The binder covers a patch of lipoate--protein ligase made of strands, neighbouring loops and a stretch of helix. The strands mix hydrophobic and basic side chains, while the helical part is largely acidic.

Target sequence: MKNIKEVNGYSVGEIKASKYLRVVLRKKDDNVIEDIKIIGDFFAFPESAVDSLEDDLKGKTLEEALNIVEGYDVIFTGITKEDLKNAIKQAFKGGKNL

The starting binder, an antibody Fv: VH: QVQLQESGPGLVKPSETLSLTCAVSGYSITSGYAWGWIRQPPGKGLEWIGSIDRDGDTYYNPSLKSRVTISVDTSKNQFSLKLSSVTAADTAVYYCAGRYLDDFSFSNWGQGTLVTVSS VL: QSVLTQPPSVSAAPGQKVTISCSGSSSKQDLFTLSWYQQLPGTAPKRLIYDIDKRASGIPDRFSGSKSGTSATLGITGLQTGDEADYYCGTLDRTLGTVFGGGTKLEIK

The two are predicted to dock like this:
């Protein structure tokens, strides 16, 4: 399985849970999320929650982002909030750790 | 090397069910991430019909969802399409295709089979 | 309503360069799963590019992909008569599933 560190200049975190989860993000000053997208074939309720979560994660540090995910008003099927947090950590560290 | 081959009737009467099978060779169907059906009316573009993933979950184009069933037969290394209540608008070349785990693209395609809906 | 918009045709002479665009219809079409397919006359589509700019196995480097915002571009340099084909972009949409652009016919004159 090929692990992708970057897609179009964005750092990537990927978790294969029951469904496939990909997080792409760009950092500002190596400290905060400038932009983030949460991609996959999982389900989320309410349907708009992933778009809202992406918007709320912008401008946040890693710690802040993980706290936001943990408390977010969303129900996932196929992934968990822990899976999402792990994908964000992976992407924030520039893909795979050595 | 993964190969996909569509099979099924080339002629279907209006109001009946279009039924196609994709045989996968050179690769276990359970090792792929997802398997899909795409169609192309003559002279027109590609339209995704739906896919089935390794968990057995199905994903359907919302415009076709009420008429589509996709299934897998792992013992035969095959997956199938049923499209009910067909009309002339369903005349198309039907392709099956496979998707690798960590990209969202269709990496391998069958050669396609023309299905004509006519009385 | 097309989610992904492509020009219906482009043309160029052998040896030249051409670009083919694929534009999402809204800011939510950010195209991070964008792929490109070549369909030679009478044949099945073949994947050229996945993940915006990654070439599929066996695809020569004269094929390239890029993205800016909600617009993606397929670039083809050193055009050969064998490149005459229809080209489709495709992406995963969280609501609609897989969507394809309307296709672009490349004519080599």
């Amino acid at each position: 399985m090929k692990n992708i560190k970057e897609v179009n200049g964005y750092s990537v975190g990927e978790i294969k849970a029951s469904k496939y989860l990909r997080v792409v993000l760009r950092k500002k000053d190596d400290n905060v999320i400038e932009d983030i997208k949460i991609i996959g074939d999982f389900f989320a309720f309410p349907e708009s929650a992933v778009d809202s979560l992406e918007d709320d994660l912008k401008g946040k540090t890693l710690e802040e982002a993980l706290n936001i995910v943990e408390g977010y008003d969303v129900i996932f099927t196929g992934i968990t909030k822990e899976d999402l947090k792990n994908a964000i950590k992976q992407a924030f560290k520039g893909g795979k750790n050595l | 090397q993964v190969q996909l081959q569509e099979s099924g009737p080339g002629l279907v009467k209006p109001s009946e069910t279009l039924s196609l099978t994709c045989a996968v060779s050179g690769y276990s169907i359970t090792s792929g991430y997802a398997w899909g059906w795409i169609r192309q009316p003559p002279g027109k573009g590609l339209e995704w019909i739906g896919s089935i993933d390794r968990d057995g979950d199905t994903y359907y184009n919302p415009s076709l969802k009420s008429r589509v069933t996709i299934s897998v037969d792992t013992s035969k290394n095959q997956f199938s399409l049923k499209l009910s209540s067909v009309t002339a608008a369903d005349t198309a070349v039907y392709y099956c295709a496979g998707r690798y785990l960590d990209d969202f693209s269709f990496s391998n395609w069958g050669q396609g089979t023309l299905v004509t809906v006519s009385s | 309503q097309s989610v992904l918009t492509q020009p219906p045709s482009v043309s160029a002479a052998p040896g030249q360069k051409v670009t083919i665009s694929c534009s999402g219809s809204s800011s939510k079409q950010d195209l991070f799963t964008l792929s490109w397919y070549q369909q030679l006359p009478g044949t099945a589509p073949k994947r050229l590019i996945y993940d915006i700019d990654k070439r599929a196995s066996g695809i020569p480097d004269r094929f390239s992909g890029s993205k800016s915002g909600t617009s993606a571009t397929l670039g083809i340099t050193g055009l050969q008569t064998g490149d005459e084909a229809d080209y489709y972009c495709g992406t995963l949409d969280r609501t609609l599933g897989t969507v394809f652009g309307g296709g672009t016919k490349l004519e080599i004159k």

Every structure and binding outcome here comes from computation rather than experiment. The prefixes H: and L: mark the binder's heavy and light chains, and residues without a prefix belong to the target. Numbering runs sequentially along each chain. Each round mutates the working design, meaning the best one so far.

## Round 1

Briefly: what does H:D57→L/L:D30→G do to binding? It is predicted to impair it severely.

In the starting design, H:D57 in CDR-H2 forms a salt bridge with K19, and L:D30 in CDR-L1 rests against K37. The variant cannot be placed on the target with confidence. Removing acids beside lysines is a plausible cause, though either mutation could be responsible.

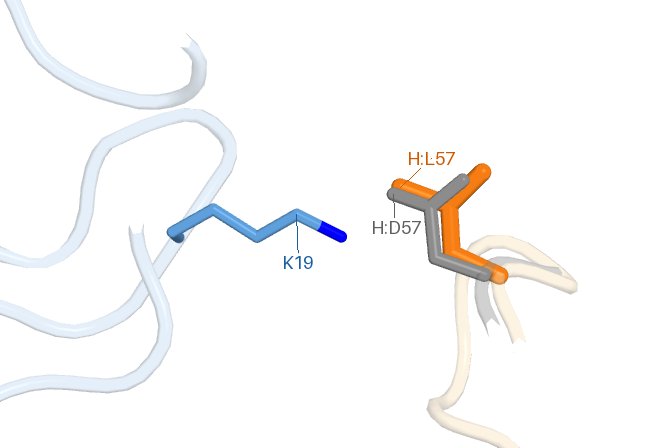
H:D57→L near K19, overlaid on the earlier pose, with the old side chain gray, the new one orange and the target blue. Only one of the repeated predictions is pictured each time, with dashes for its possible hydrogen bonds; only those that persist from model to model count as bonds in the text.

## Round 2

Does H:L101→R/L:I52→Y impair binding to the target? Yes, predicted binding falls sharply.

H:L101 in CDR-H3 lies against K16, and L:I52 in CDR-L2 against V7 and N8. No reliable pose emerges after the change. Arginine may be repelled by K16, or tyrosine may be too bulky for its place beside the loop.

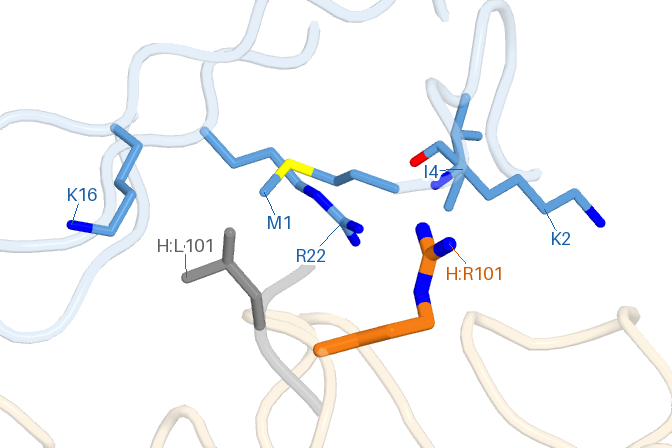
H:L101→R overlaid on the earlier pose, with I4, K16 and R22.

## Round 3

True or false: H:R54→L/H:Y59→F makes a weaker binder? False; its modelled binding barely shifts, and the starting design stays.

Neither residue at H:54 in CDR-H2 keeps contact with the target. H:Y59 hydrogen-bonds to K19 and the D41 backbone and leans on D41 and F43, whereas phenylalanine holds none of these contacts. The tyrosine's interactions may therefore bring little net benefit.

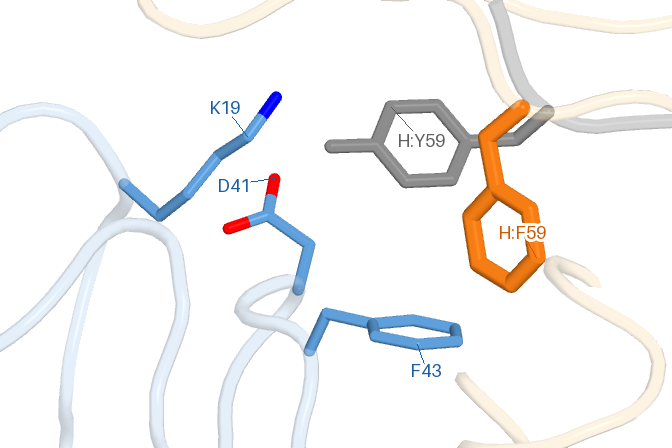
H:Y59→F with K19, D41 and F43.

## Round 4

Does H:D57→N/L:F32→I strengthen the binder's hold? No, binding is expected to get much weaker.

L:F32 in CDR-L1 sits against Y10, V24, K37 and I39, a largely hydrophobic surface that isoleucine may cover less well. Asparagine also lacks the charge that pairs H:D57 with K19. Both explanations are tentative, since the variant's placement is uncertain.

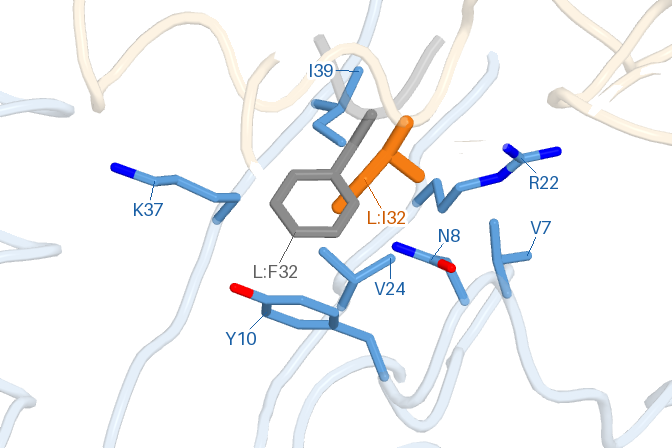
L:F32→I with Y10, V24, K37 and I39.

## Round 5

In short, how does H:D102→E affect binding? It has essentially no predicted effect and is not kept.

H:D102 in CDR-H3 makes backbone hydrogen bonds to Y20 and R22. Glutamate exchanges these for a salt bridge with K16, while still touching Y20 and remaining near the like charge of E14. Gain and loss may cancel.

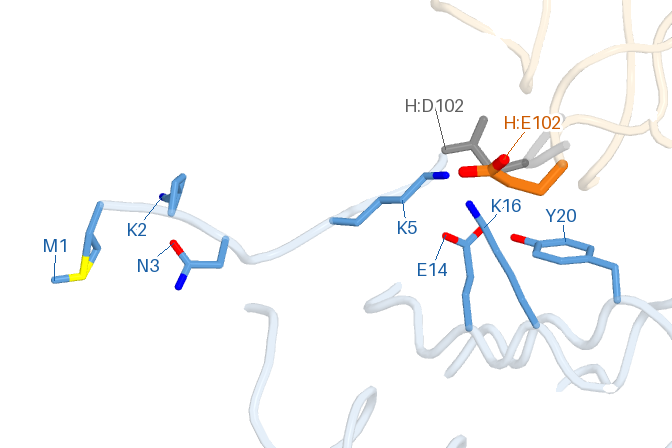
H:D102→E with E14, K16 and Y20.

## Round 6

Does H:L101→F/L:K28→D impair binding? No, computed binding is left about intact, and the working design is unchanged.

H:101 loses its contact with K16, and L:28 in CDR-L1 loses its contact with D51. The salt bridge from H:R99 to D41 also disappears. These losses do not explain why binding holds up.

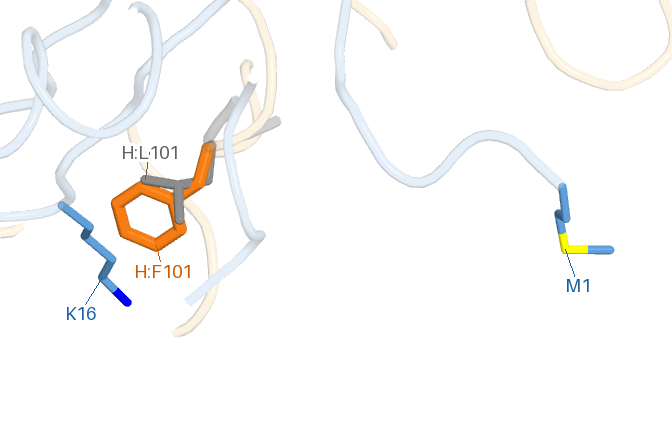
H:L101→F with M1 and K16.

## Round 7

True or false: L:F32→Y/L:L92→K weakens the binder? True, it is predicted to become far weaker.

Tyrosine adds a hydroxyl to the ring lying on the patch around V24 and I39. Lysine puts a charge in CDR-L3 where leucine only grazes G40. Either polar group might be costly to bury, but there is no trustworthy pose to inspect.

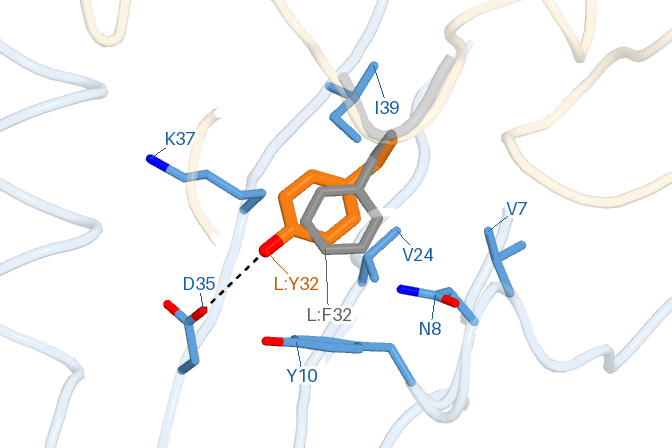
L:F32→Y with Y10, V24, K37 and I39.

## Round 8

Does L:D30→G/L:T33→Y/L:Y50→R/L:R94→T tighten the hold on the target? No, modelled binding gets far weaker, leaving no dependable pose.

L:R94 in CDR-L3 bridges to D51 and E54, rests on V50 and hydrogen-bonds to the I38 backbone. Short, neutral threonine is unlikely to replace that. The other mutations may matter too: L:D30 touches K37 and L:T33 skims I39, although framework residue L:Y50 has no lasting contact.

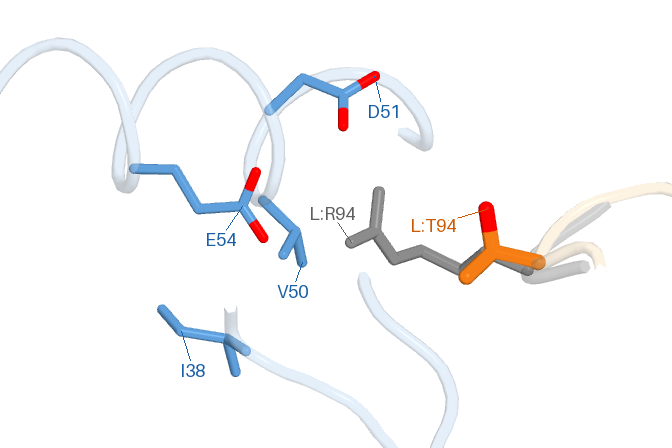
L:R94→T overlaid on the earlier pose, with I38, V50, D51 and E54.

## Round 9

Briefly: what does H:D57→W/L:D30→Y do to binding? It greatly impairs it in the prediction.

Large aromatic rings replace the aspartates beside K19 and K37, and the binder finds no convincing position. Rings can lie along a lysine, but these sites may prefer small acidic side chains.

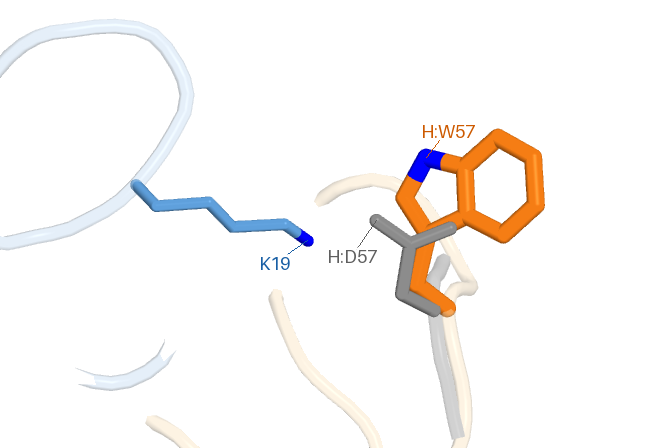
H:D57→W overlaid on the earlier pose, with K19.

## Round 10

Does H:Y59→N impair binding? No, it improves predicted binding, and this variant becomes the working design.

Asparagine only brushes K19 and D41, giving up the tyrosine's hydrogen bonds and its packing against F43. H:D57 also loses its salt bridge with K19. The gain belongs to this single mutation, yet the contacts do not account for it.

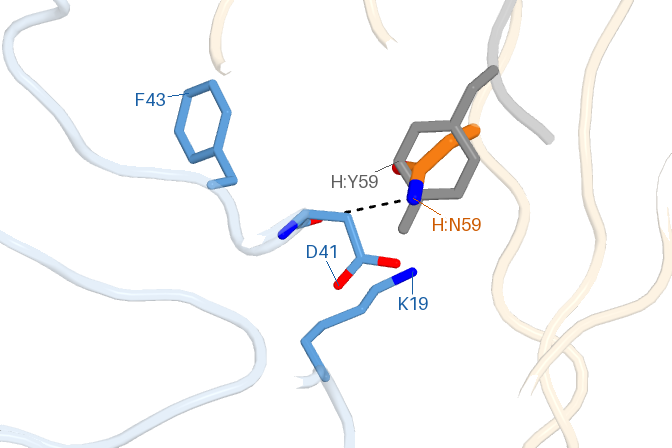
H:Y59→N with K19, D41 and F43.

## Round 11

True or false: H:Y33→H/L:F32→Y makes a weaker binder? True, computed binding drops steeply.

Histidine at H:33 in CDR-H1 keeps the contact with Y20 and adds K16. Tyrosine at L:32 keeps the phenylalanine's contacts, reaches V7 and hydrogen-bonds to Y10. The added contacts do not explain the loss. A cost of burying the hydroxyl would also fit round 7, but neither round isolates it.

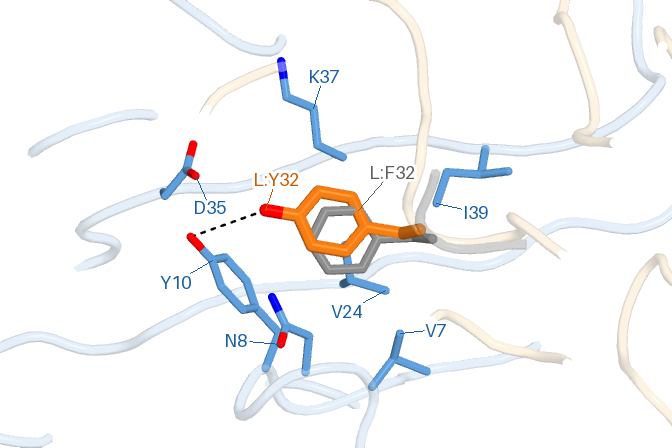
L:F32→Y with V7, Y10, V24 and I39.

## Round 12

Does H:L101→F/L:L92→K/L:R94→K/L:T98→W strengthen the binder's hold? No, binding is predicted to weaken.

Lysine at L:94 keeps the salt bridge with D51 but loses E54 and V50, suggesting that arginine's broader charged group suits this helix better. L:92 trades packing against G40 and D41 for a salt bridge with D41, and H:D55 and H:D57 regain bridges to K19, apparently without making up the difference. H:101 and L:98 make no stable contact before or after.

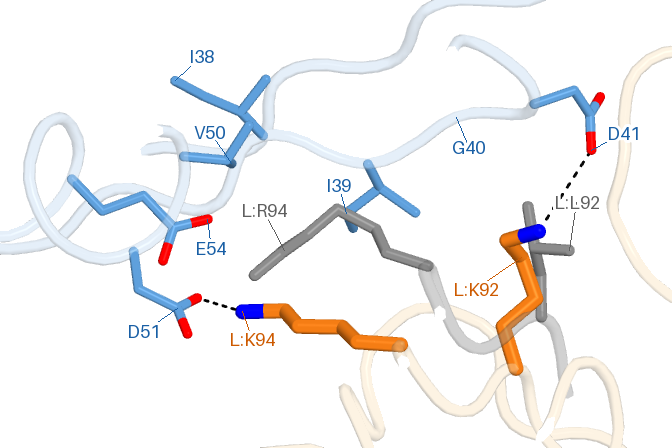
L:R94→K/L:L92→K with G40, D41, V50, D51 and E54.

## Round 13

In short, how does H:D53→N/H:D57→L/H:D102→E/L:D51→L affect binding? It badly impairs modelled binding, and the pose becomes uncertain.

L:D51 in CDR-L2 touches V7 and forms a salt bridge with R22, which leucine cannot make. H:D53 and H:D57 only skim S18 and K19, while H:D102 bonds through its backbone to Y20 and R22. Stripping negative charge from beside a basic surface is a likely contributor.

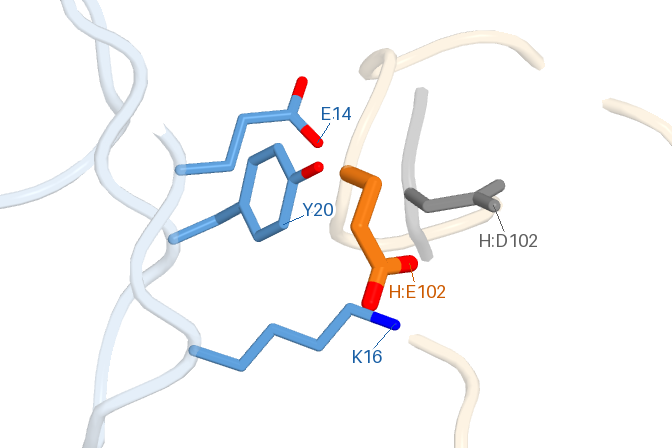
H:D102→E overlaid on the earlier pose, with E14, K16 and Y20.

## Round 14

Does H:N59→H/H:L101→F/L:T33→D/L:R94→K impair binding? Yes, a large loss is predicted.

Beforehand, H:N59 lightly touches K19 and D41, L:T33 grazes R22 and I39, and H:L101 has no persistent contact. Only L:R94 is firmly engaged, with V50, D51 and E54. Its replacement is a suspect, as in round 12, but no credible pose is available to check.

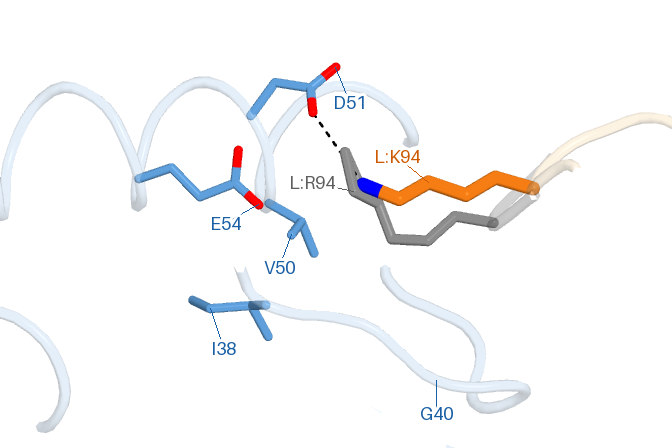
L:R94→K with V50, D51 and E54.

## Round 15

True or false: H:L101→F/H:D102→G/L:L92→K/L:L96→K weakens the binder? False, it is predicted to bind more strongly, and all four mutations enter the working design.

H:F101 now lies against K16, K19 and Y20. Glycine at H:102 keeps the backbone bond to R22 but loses the one to Y20. L:92 loosens its contact with G40 and D41, and L:96 stays unengaged. Elsewhere, H:D55 and H:D57 bridge to K19, and H:Y33 meets D41.

Phenylalanine at H:101 does not settle on the target in rounds 6 and 12, so glycine may supply the flexibility it needs. No single mutation can take the credit, however.

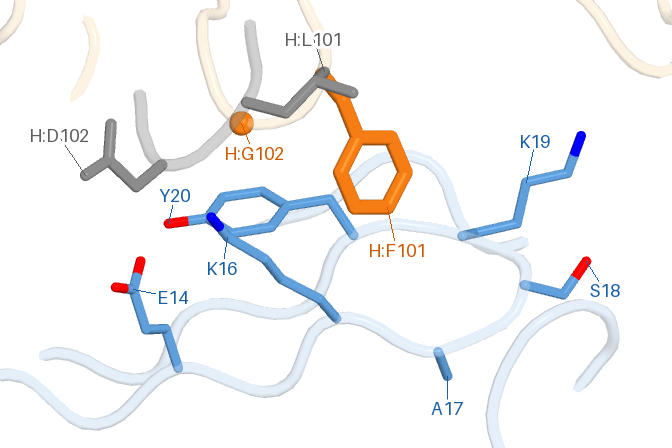
H:D102→G/H:L101→F with E14, K16, K19 and Y20.

## Round 16

Does H:G102→D/H:F104→L strengthen the hold on the target? No, computed binding gets much weaker.

H:F104 in CDR-H3 spans Y20, I39 and G40, while leucine reaches only Y20. Aspartate at H:102 keeps the backbone bond to R22 and adds one to K5, but H:F101 stops packing against K19, H:D55 loses its bridge to that lysine, and H:D57 leaves F43. Lost packing probably outweighs the new salt bridges from L:D51 to K5 and L:K92 to D41.

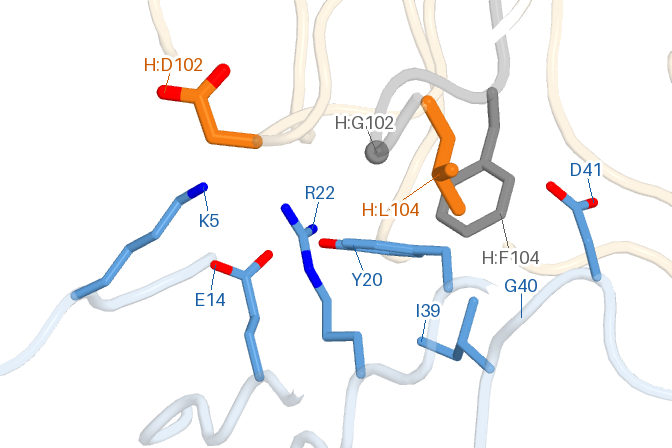
H:F104→L/H:G102→D with K5, Y20, R22, I39 and G40.

## Round 17

Briefly: what does H:G32→F/H:N59→L do to binding? It improves it in the prediction, and both mutations are carried forward.

Neither H:32 in CDR-H1 nor H:59 in CDR-H2 holds a target contact before or after. In the light chain, L:K28 gains a salt bridge with D55 and L:F32 settles against I39. The effect may be indirect, perhaps a shift in how the binder sits.

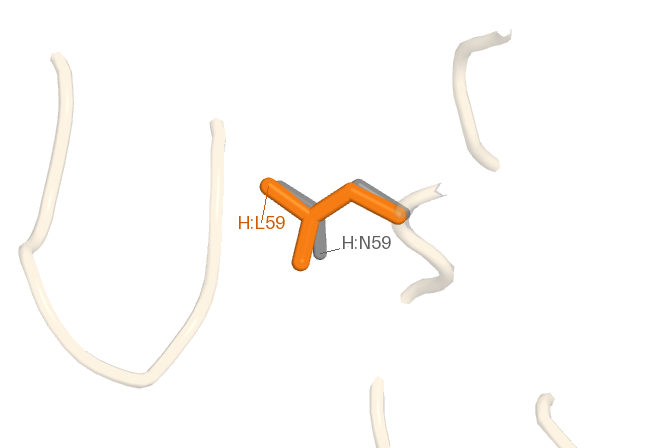
H:N59→L, with no target residue near enough to draw.

## Round 18

Does L:I52→T/L:T98→W impair binding? No, predicted binding stays about level, and the mutations are not adopted.

Threonine gives up the contacts of L:I52 with V7 and N8, and L:98 remains unengaged. L:F32 loses I39, and framework residue L:K67 loses its backbone bond to N8. These losses may be offset as L:T33 meets I39 and L:K92 bonds to D41 and the G40 backbone.

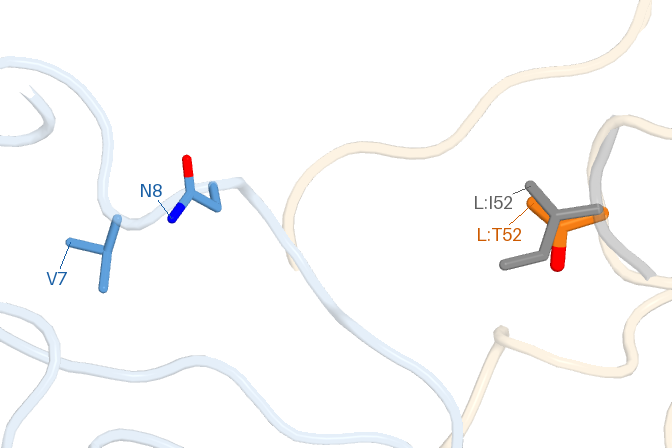
L:I52→T with V7 and N8.

## What the target wants

The best design comes from round 17 and is predicted to bind far better than the start, with a confidently modelled interface. It carries H:G32→F/H:Y59→L/H:L101→F/H:D102→G/L:L92→K/L:L96→K.

Final sequence: VH: QVQLQESGPGLVKPSETLSLTCAVSGYSITSFYAWGWIRQPPGKGLEWIGSIDRDGDTLYNPSLKSRVTISVDTSKNQFSLKLSSVTAADTAVYYCAGRYFGDFSFSNWGQGTLVTVSS VL: QSVLTQPPSVSAAPGQKVTISCSGSSSKQDLFTLSWYQQLPGTAPKRLIYDIDKRASGIPDRFSGSKSGTSATLGITGLQTGDEADYYCGTKDRTKGTVFGGGTKLEIK

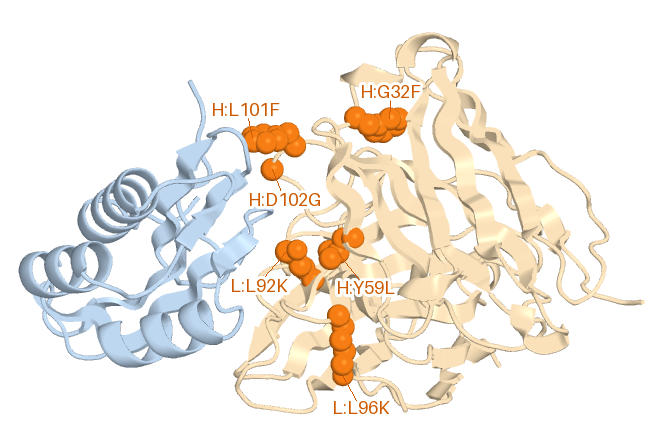
The final complex, with the target pale blue, the binder pale orange and side chains that differ from the start as orange spheres.

The predictions favor phenylalanines over the target's strands: L:F32 on Y10, V24, K37 and I39, H:F104 on Y20, I39 and G40, and H:F101 on K16, K19 and Y20, with glycine beside it at H:102.

Around these rings, they favor complementary charges. H:D53, H:D55 and H:D57 surround K19, L:D51 pairs with R22, and H:R99 pairs with D41. On the acidic helix, L:R94 engages D51 and E54 while L:K28 reaches D55. H:59 seems to need no direct contact, since asparagine improves on tyrosine and leucine appears in the best design.

Predicted binding suffers in variants that remove the acids at H:57, L:30 or L:51, replace arginine at L:94, shrink H:F104 to leucine, or change L:F32 to isoleucine or tyrosine. Each of these comes with other mutations, so the individual blame is inferred, but they are the changes to avoid first.